The target is a Txe/YoeB family addiction module toxin from Lactobacillus.

Target sequence: MDLIWTDRAWNEYLTWYSKGESKIVKRINKLIEDIKRHPYTGIGRPEGMQKDSQHRWARRVTHSDRLVYCIEDHRLVIYSCMTHYEGFKNDK

Starting nanobody, numbered sequentially along the chain: QVQLQESGGGLVQAGGSLRLSCAASGILVSTFLAAWYRQTPGKQRERIAIILPDGRAFYVDSVKGRFTISRDDAKNTMYLQMNSLIPEDTAVYYCNLEKLRPGGITDFWGRGTQVTVSS

A model of the two together, with the target as the first chain:
């Protein structure tokens, strides 16, 4: 299964890395490997996003941060892995 | 061929300042995570400052407020401005360029430059 990162998701991953949040980076990696084995069950309390036309799912990264993903055409697409509460904007 | 060349190290009195430079050839610094590491004898090398392609910078607590990482894209060079130096800052300083990708990390290292802070 191919892994695809959106620009937003990859920038958020690099931000975790650059802040020195090694446990969070390892957590995200573990979640991705778990998703590849069983996309809709497993660690991080998998939950389908209600009314989402792209059929996206979420897993918990921290108390307040989620890994948002979907499976399409045998590809795992990561849409985001960080949630910001202090005036950050969205992106794509 | 990729080369990283540090300069600006040396001996300085406590309370003084130094500016380290890392000039790159064969690659564009602006496309990498650019970082400074330091190592004292008997200890592991530690990353003390990093600057992202978008210009955001992060520091470890022991240097925050005293050191500033920066980048000059026209000169393809990154810098570390070191102010209010203390003897505990004595170390070999290394520049590092990293590119993360899903399959791993590609990185390049300088040879290191000695900084010695005398009391």
């Amino acid at each position: 299964m191919d892994l695809i990162w959106t620009d937003r998701a990859w920038n958020e991953y690099l931000t975790w890395y650059s802040k020195g949040e090694s446990k969070i980076v390892k957590r995200i990696n573990k979640l991705i490997e778990d998703i590849k084995r069983h996309p809709y069950t497993g660690i991080g309390r998998p939950e389908g996003m209600q009314k989402d036309s792209q059929h996206r799912w979420a897993r918990r990264v921290t108390h307040s941060d989620r890994l948002v993903y979907c499976i399409e055409d045998h590809r795992l697409v990561i849409y985001s892995c960080m949630t910001h509460y202090e005036g950050f904007k969205n992106d794509k | 061929q990729v080369q990283l060349q540090e300069s600006g190290g040396g001996l300085v009195q406590a309370g003084g300042s130094l500016r380290l430079s890392c000039a790159a050839s064969g690659i564009l610094v602006s496309t990498f995570l650019a970082a400074w590491y330091r190592q004292t004898p008997g200890k592991q090398r530690e990353r003390i400052a990093i600057i992202l392609p978008d210009g955001r910078a992060f520091y470890v607590d022991s240097v925050k407020g005293r050191f500033t990482i920066s980048r000059d894209d026209a000169k393809n060079t990154m810098y570390l401005q070191m102010n209010s130096l203390i003897p505990e800052d004595t170390a070999v300083y290394y520049c590092n360029l990293e590119k993360l990708r899903p399959g791993g990390i590609t990185d390049f290292w300088g040879r290191g430059t000695q900084v010695t802070v005398s009391s």

All structures and outcomes here come from a prediction model rather than from measurement, and real binding may differ.

The first design changes I50V and F58P in the binder's CDR2. Both original residues lie against target S18, and F58 also reaches target K19. The design scores far below the starting nanobody, and the model finds no reliable placement for it. Valine shortens one contact, while proline removes an aromatic ring and may distort the strand, so either could be responsible.

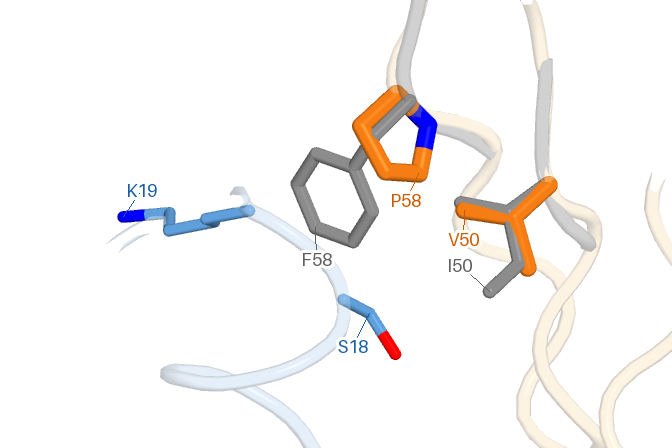
F58P and I50V are laid onto the earlier pose near target S18 and K19, with old side chains gray, new ones orange and target residues blue. In every panel, a dashed line is a polar contact in that particular model; some don't hold up in repeat predictions, and the text doesn't count them.

L100M alters a CDR3 leucine that rests on W10, L14 and Y17 of a target helix. It ranks level with the start, which remains the running best. Methionine meets the same residues, suggesting that this hydrophobic patch accepts another nonpolar side chain of similar size.

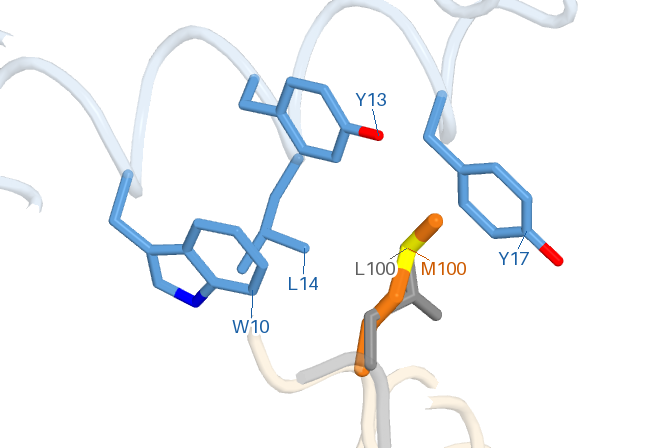
L100M is shown with target W10, Y13, L14 and Y17.

Further along CDR3, P102A replaces a proline that sits against target W5 and W10. The model judges this design far less likely to bind and cannot settle on a complex. Proline fits well against aromatic rings and restricts the shape of a loop, and alanine probably gives up both advantages.

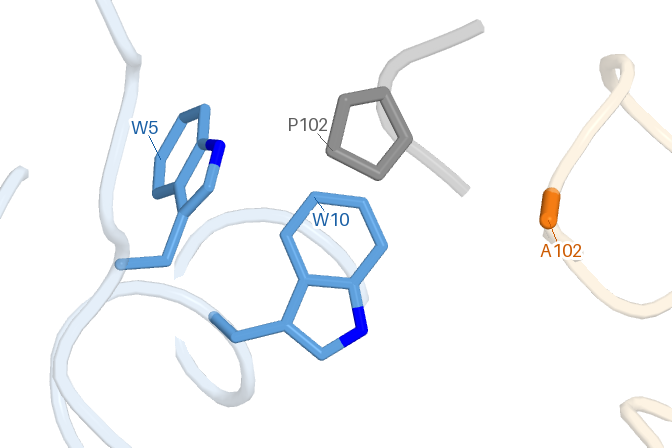
P102A is overlaid on the earlier pose beside target W5 and W10.

L100F puts an aromatic ring in place of the leucine on target W10, L14 and Y17. Predicted binding is essentially unchanged, and the leucine stays. Phenylalanine keeps those contacts and adds target Y13, so the patch appears to have room for a ring without rewarding it.

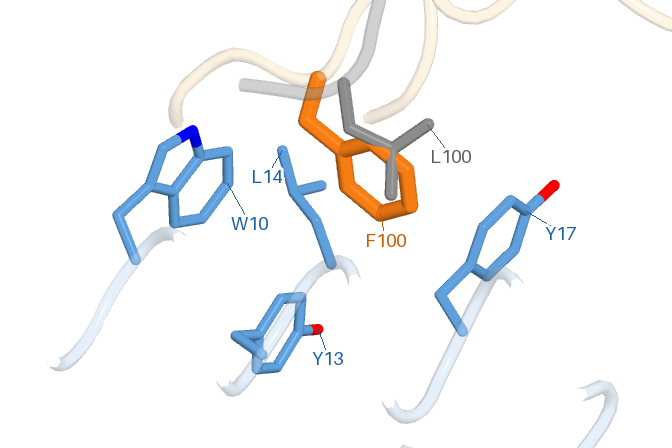
L100F appears among target W10, Y13, L14 and Y17.

The next design combines L52G, L100Y and R101Y. Binder L52 touches target S18 from CDR2, L100 covers the hydrophobic patch, and R101 only grazes target W10. The combination ranks far worse than the running best, with no dependable binding geometry. Since phenylalanine is tolerated at 100, ring size alone is an unlikely cause. The added hydroxyl, the lost side chain at 52 and the change at 101 all remain candidates.

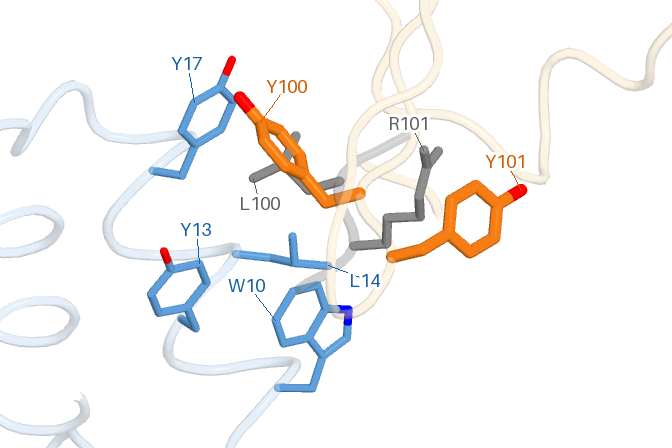
L100Y and R101Y are placed on the earlier pose with target W10, Y13, L14 and Y17.

L33D, F58L and I105L involve all three binder loops. L33 in CDR1 leans on target Y17, F58 covers target S18 and K19, and I105 in CDR3 brushes target Y17. Together they are predicted to impair binding severely, and the complex becomes uncertain. Burying aspartate beside an aromatic ring would be costly, though its effect cannot be separated from the other changes.

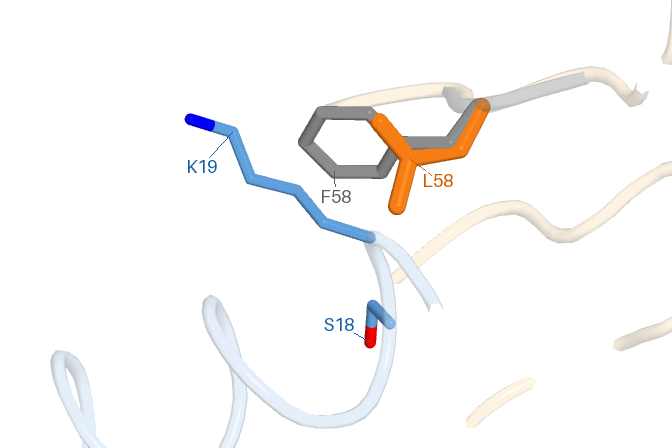
F58L is superimposed on the earlier pose near target S18 and K19.

P102Q exchanges the proline against target W5 and W10 for a longer, polar residue. This design scores far below the running best and yields no trustworthy pose. With alanine faring similarly, the likely loss is something particular to proline, such as its compact ring or constrained backbone.

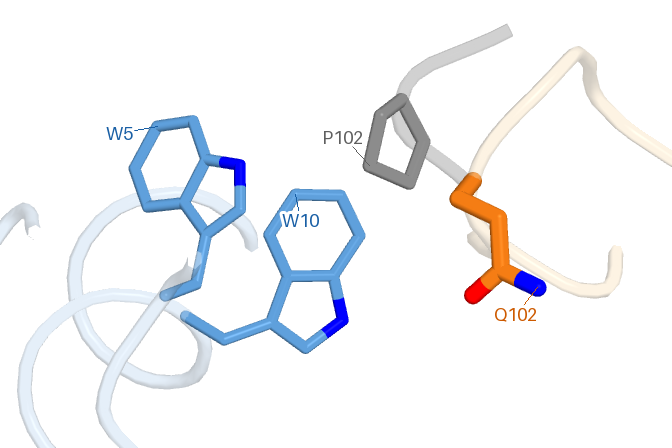
P102Q is modelled on the earlier pose next to target W5 and W10.

Another design makes R56L, L100V and I105L. Binder R56 in CDR2 hydrogen-bonds to target T15, L100 spans target W10, L14 and Y17, and I105 skims target Y17. By the model, the result is less likely to bind. L56 cannot form the hydrogen bond, V100 no longer reaches W10, and L105 stays marginal. The binder's framework R47 also loses its bond to the backbone of target Y17. New contacts from binder L33 and L52 to target L14, and from F58 to target T15, apparently do not compensate.

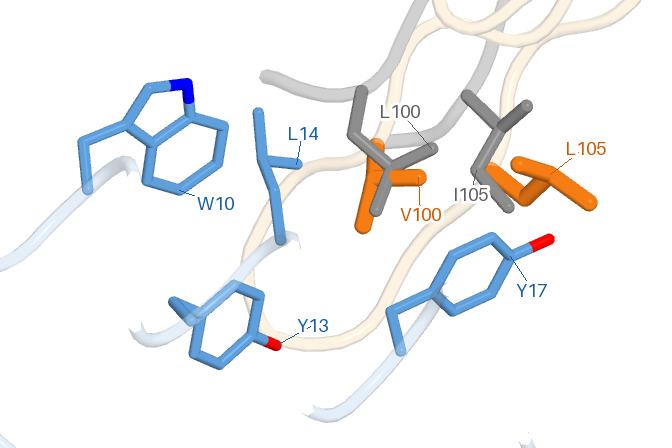
L100V and I105L are drawn with target W10, Y13, L14 and Y17.

D107Q changes a CDR3 aspartate that has no consistent contact with the target. The design ranks better and becomes the running best, so Q107 is carried forward. Glutamine makes no lasting contact either. Removing the negative charge may affect the loop indirectly, but the contacts do not explain the gain.

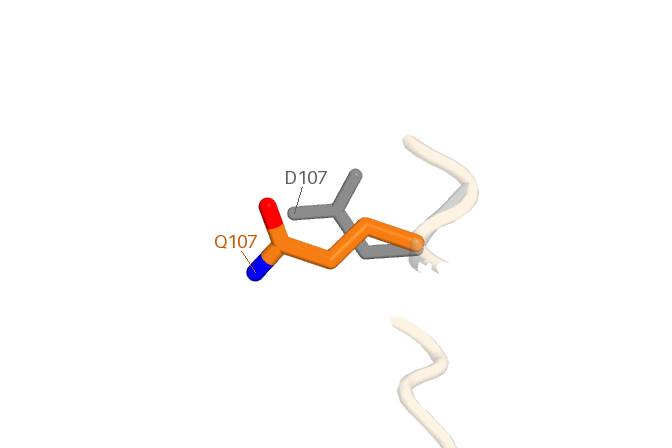
D107Q is shown with no target residue near enough to draw.

L100S places a small polar residue where leucine meets target W10, L14 and Y17. It ranks far worse than the running best, and the model cannot position it with confidence. Serine probably leaves the hydrophobic patch uncovered, whereas leucine, methionine and phenylalanine all have the nonpolar bulk to fill it.

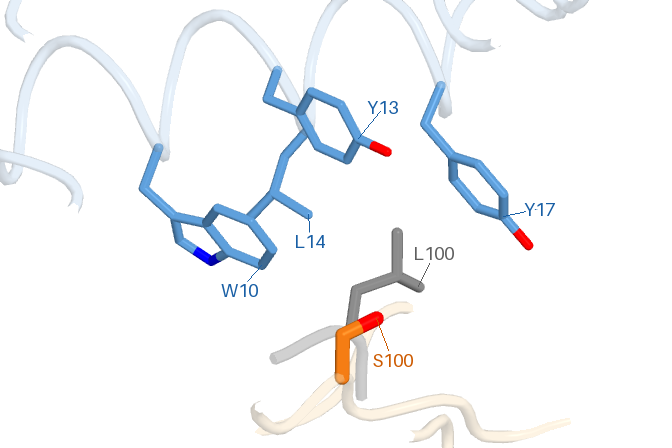
L100S is set onto the earlier pose among target W10, Y13, L14 and Y17.

T31R, E98I and I105E arrive together. In the running best, binder T31 in CDR1 and I105 make no regular target contact, while E98 in CDR3 both touches and hydrogen-bonds to target Y17. The set is predicted to improve binding, and all three changes enter the running best.

I98 now gives target Y17 a nonpolar neighbor, and E105 takes over the hydrogen bond while also lying against that residue. R31 remains unengaged. Binder L33, L52 and P53 gain contact with target L14, although L100 loses target W10 and R47 loses its bond to the Y17 backbone. The arrangement plausibly suits tyrosine, whose ring prefers hydrocarbon and whose hydroxyl needs a polar partner, but no single change can be credited.

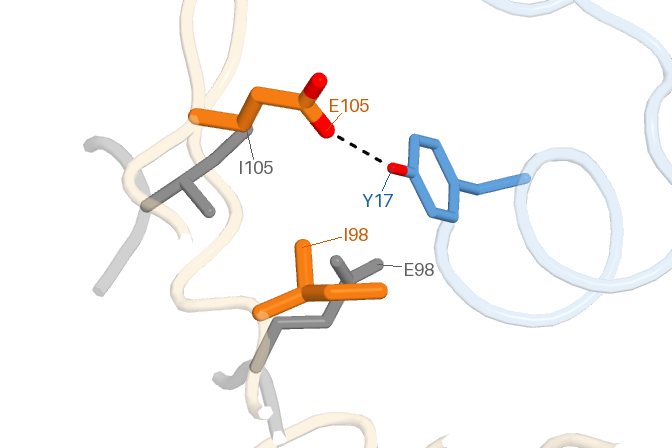
E98I and I105E are shown around target Y17.

The following design carries L33F, R56N and P102I. Binder L33 now rests on target L14 and Y17, R56 bonds to target T15, and P102 contacts target W5. It scores far below the running best, without a convincing complex. Losing the proline may be enough, given the earlier changes at 102, though a larger residue at 33 or a shorter one at 56 could contribute.

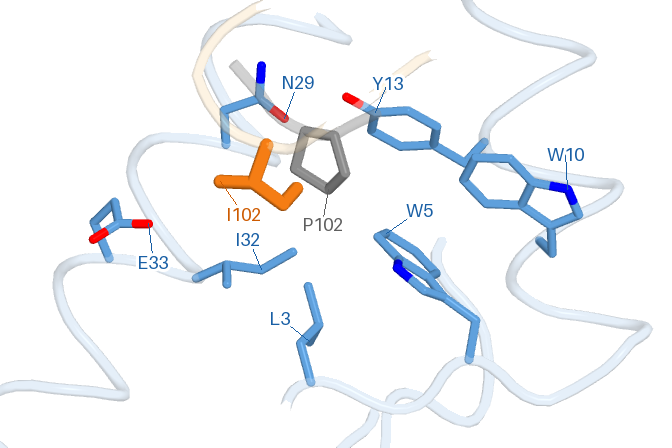
P102I is shown with target L3, W5, W10, Y13, N29, I32 and E33.

L33Y and L52Y replace two binder leucines that share target L14, with L33 also touching target Y17 and L52 touching target S18. The pair is far less likely to bind, by the model, and its placement is unresolved. Two bulky rings may crowd the target helix, although this design cannot say which matters more.

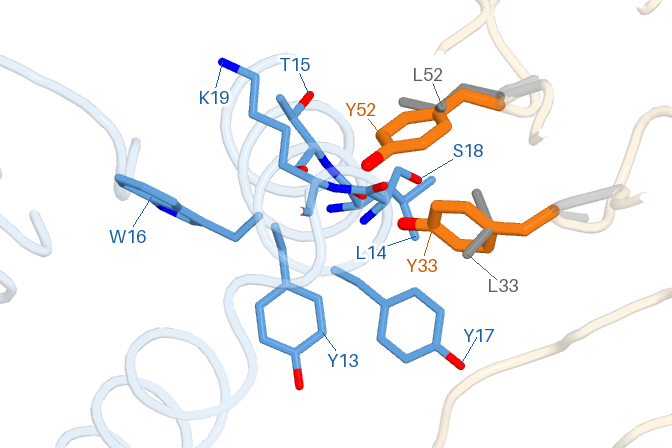
L52Y and L33Y are laid over the earlier pose beside target Y13 through K19.

A34L and D54N come next. Binder A34 in CDR1 stays clear of the target, and D54 in CDR2 makes only glancing contact with target N11. The design scores above the running best and replaces it, with both changes kept.

L34 still makes no regular contact, but N54 lies against target N11 and forms a hydrogen bond with it that involves the backbone. Binder R31 now makes a salt bridge to target D7, along with a backbone hydrogen bond and close contact to target W10. Binder R47 and L52 lose side-on contact with target S18, and R56 loses its bond to target T15. The binder seems to settle toward the beginning of the helix. A neutral amide may suit N11 better than a carboxylate, but L34 could also reshape CDR1 from within.

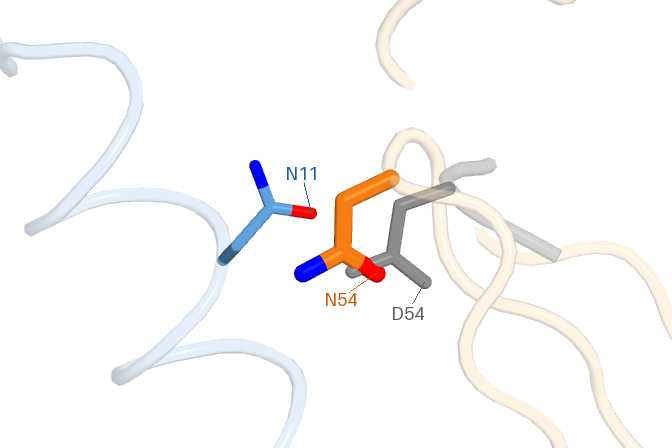
D54N is shown next to target N11.

L52F enlarges a leucine that now nestles among target N11, L14 and T15. The change is predicted to impair binding greatly. Phenylalanine retains L14 and T15 but trades N11 for target S18. Binder I50 and F58 both lose S18, and F58 also loses target K19. The ring probably wedges this part of CDR2 away from the helix.

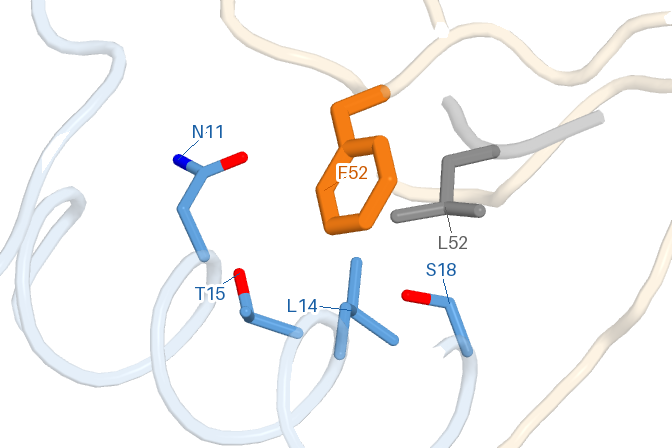
L52F is drawn with target N11, L14, T15 and S18.

F32H and F58Y alter two binder phenylalanines. F32 in CDR1 has no stable target contact, while F58 lies across target T15, S18 and K19. The design ranks about even with the running best and is not adopted. H32 remains out of contact, and Y58 keeps S18 and K19 but not T15. Position 58 appears to tolerate either ring.

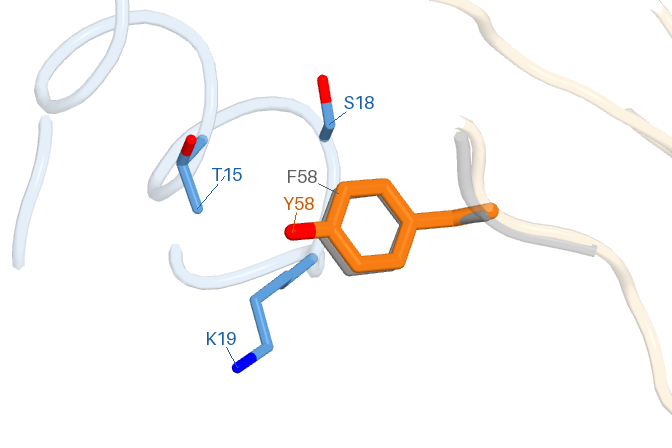
F58Y appears beside target T15, S18 and K19.

A further design joins R31A, I98G and G103Y. Binder R31 engages target D7 and W10, I98 supports target Y17, and G103 in CDR3 lightly touches target N29. It ranks far worse, and no reliable complex emerges. The changes remove the salt-bridging group, strip a nonpolar contact and put bulk at a flexible loop position, any of which might account for the drop.

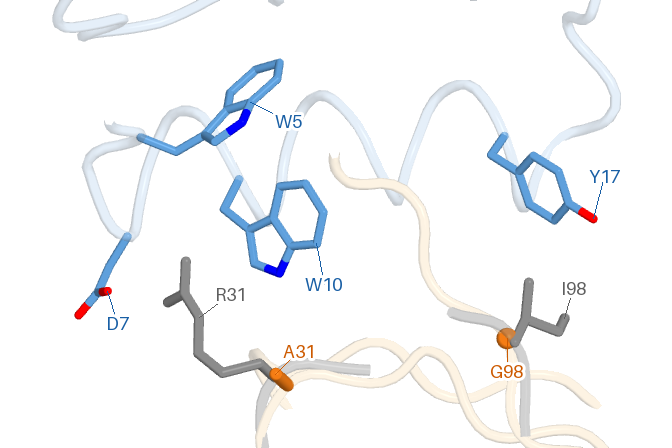
R31A and I98G are overlaid on the earlier pose with target W5, D7, W10 and Y17.

L52Q is paired with F58Y, changing the leucine on target N11, L14 and T15 and the phenylalanine on target T15, S18 and K19. The pair scores below the running best. Q52 keeps contact with L14 and T15 and hydrogen-bonds to T15, S18 and the N11 backbone, while Y58 again loses T15. Binder I50 gains target Y17, but N54 loses its bond to target N11. Because F58Y appeared in a design that held level, glutamine is the likelier cause. Its new hydrogen bonds may not repay the cost of taking a polar group out of water.

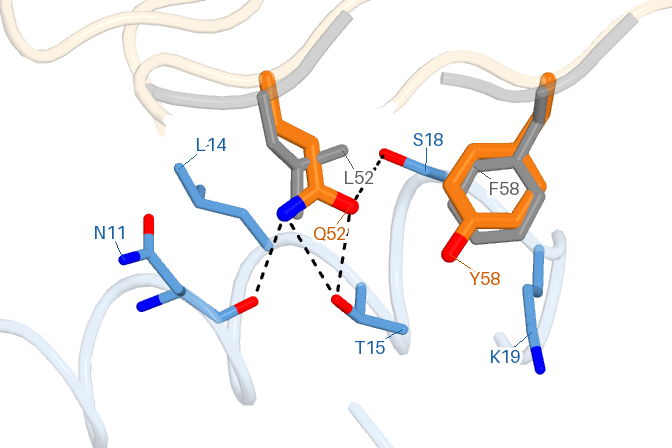
L52Q and F58Y are shown with target N11, L14, T15, S18 and K19.

L52Y, this time alone, replaces the leucine against target N11, L14 and T15. The model finds the design far less likely to bind and gives it no secure placement. Like phenylalanine, tyrosine is probably too bulky for this site.

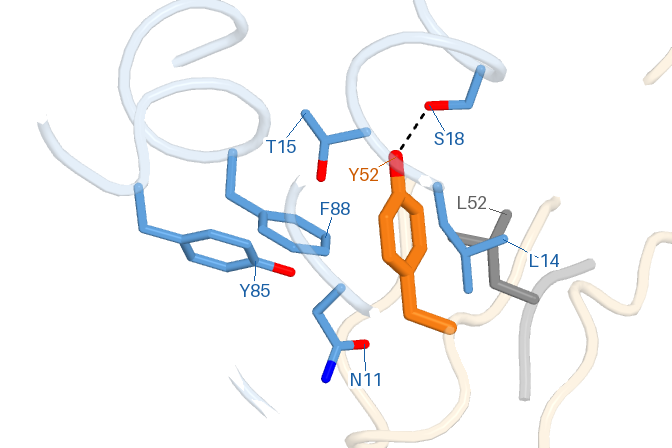
L52Y is shown with target N11, L14, T15, S18, Y85 and F88.

The best design overall carries T31R, A34L, D54N, E98I, I105E and D107Q. It ranks far better than the start, and the model is confident of its interface.

Final sequence: QVQLQESGGGLVQAGGSLRLSCAASGILVSRFLLAWYRQTPGKQRERIAIILPNGRAFYVDSVKGRFTISRDDAKNTMYLQMNSLIPEDTAVYYCNLIKLRPGGETQFWGRGTQVTVSS

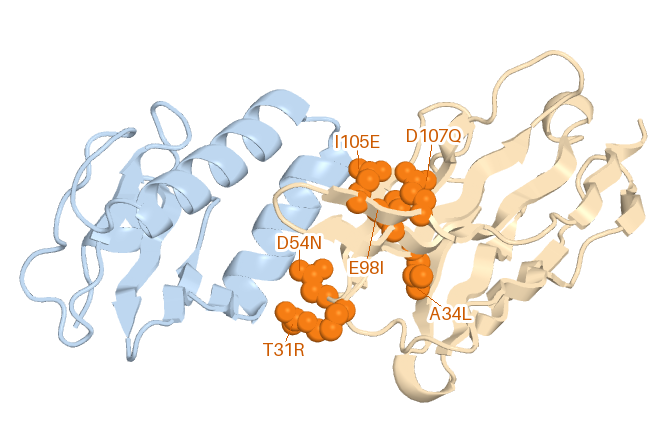
The whole final complex is shown with the target pale blue, the binder pale orange and side chains that differ from the start as orange spheres.

The predictions favor a binder that covers the target helix from D7 to K19, with nonpolar side chains gathered around L14 and Y17. Binder L33, L52, P53, I98 and L100 supply that surface. Position 100 accepts leucine, methionine or phenylalanine, whereas position 52 does best with leucine. Proline is preferred at 102, where it meets target L3, W5 and N29. At the far end of the helix, binder I50 and an aromatic ring at 58 cover target S18, the ring also reaches K19, and binder R47 bonds to the S18 backbone.

The favored polar residues have specific partners: binder R31 with target D7, N54 with target N11, and E105 with target Y17, though each was introduced alongside other changes. Glutamine is preferred to aspartate at 107 despite making no regular contact. The predictions disfavor replacing P102, putting a small polar residue at 100, and placing an aromatic ring, or probably a polar side chain, at 52.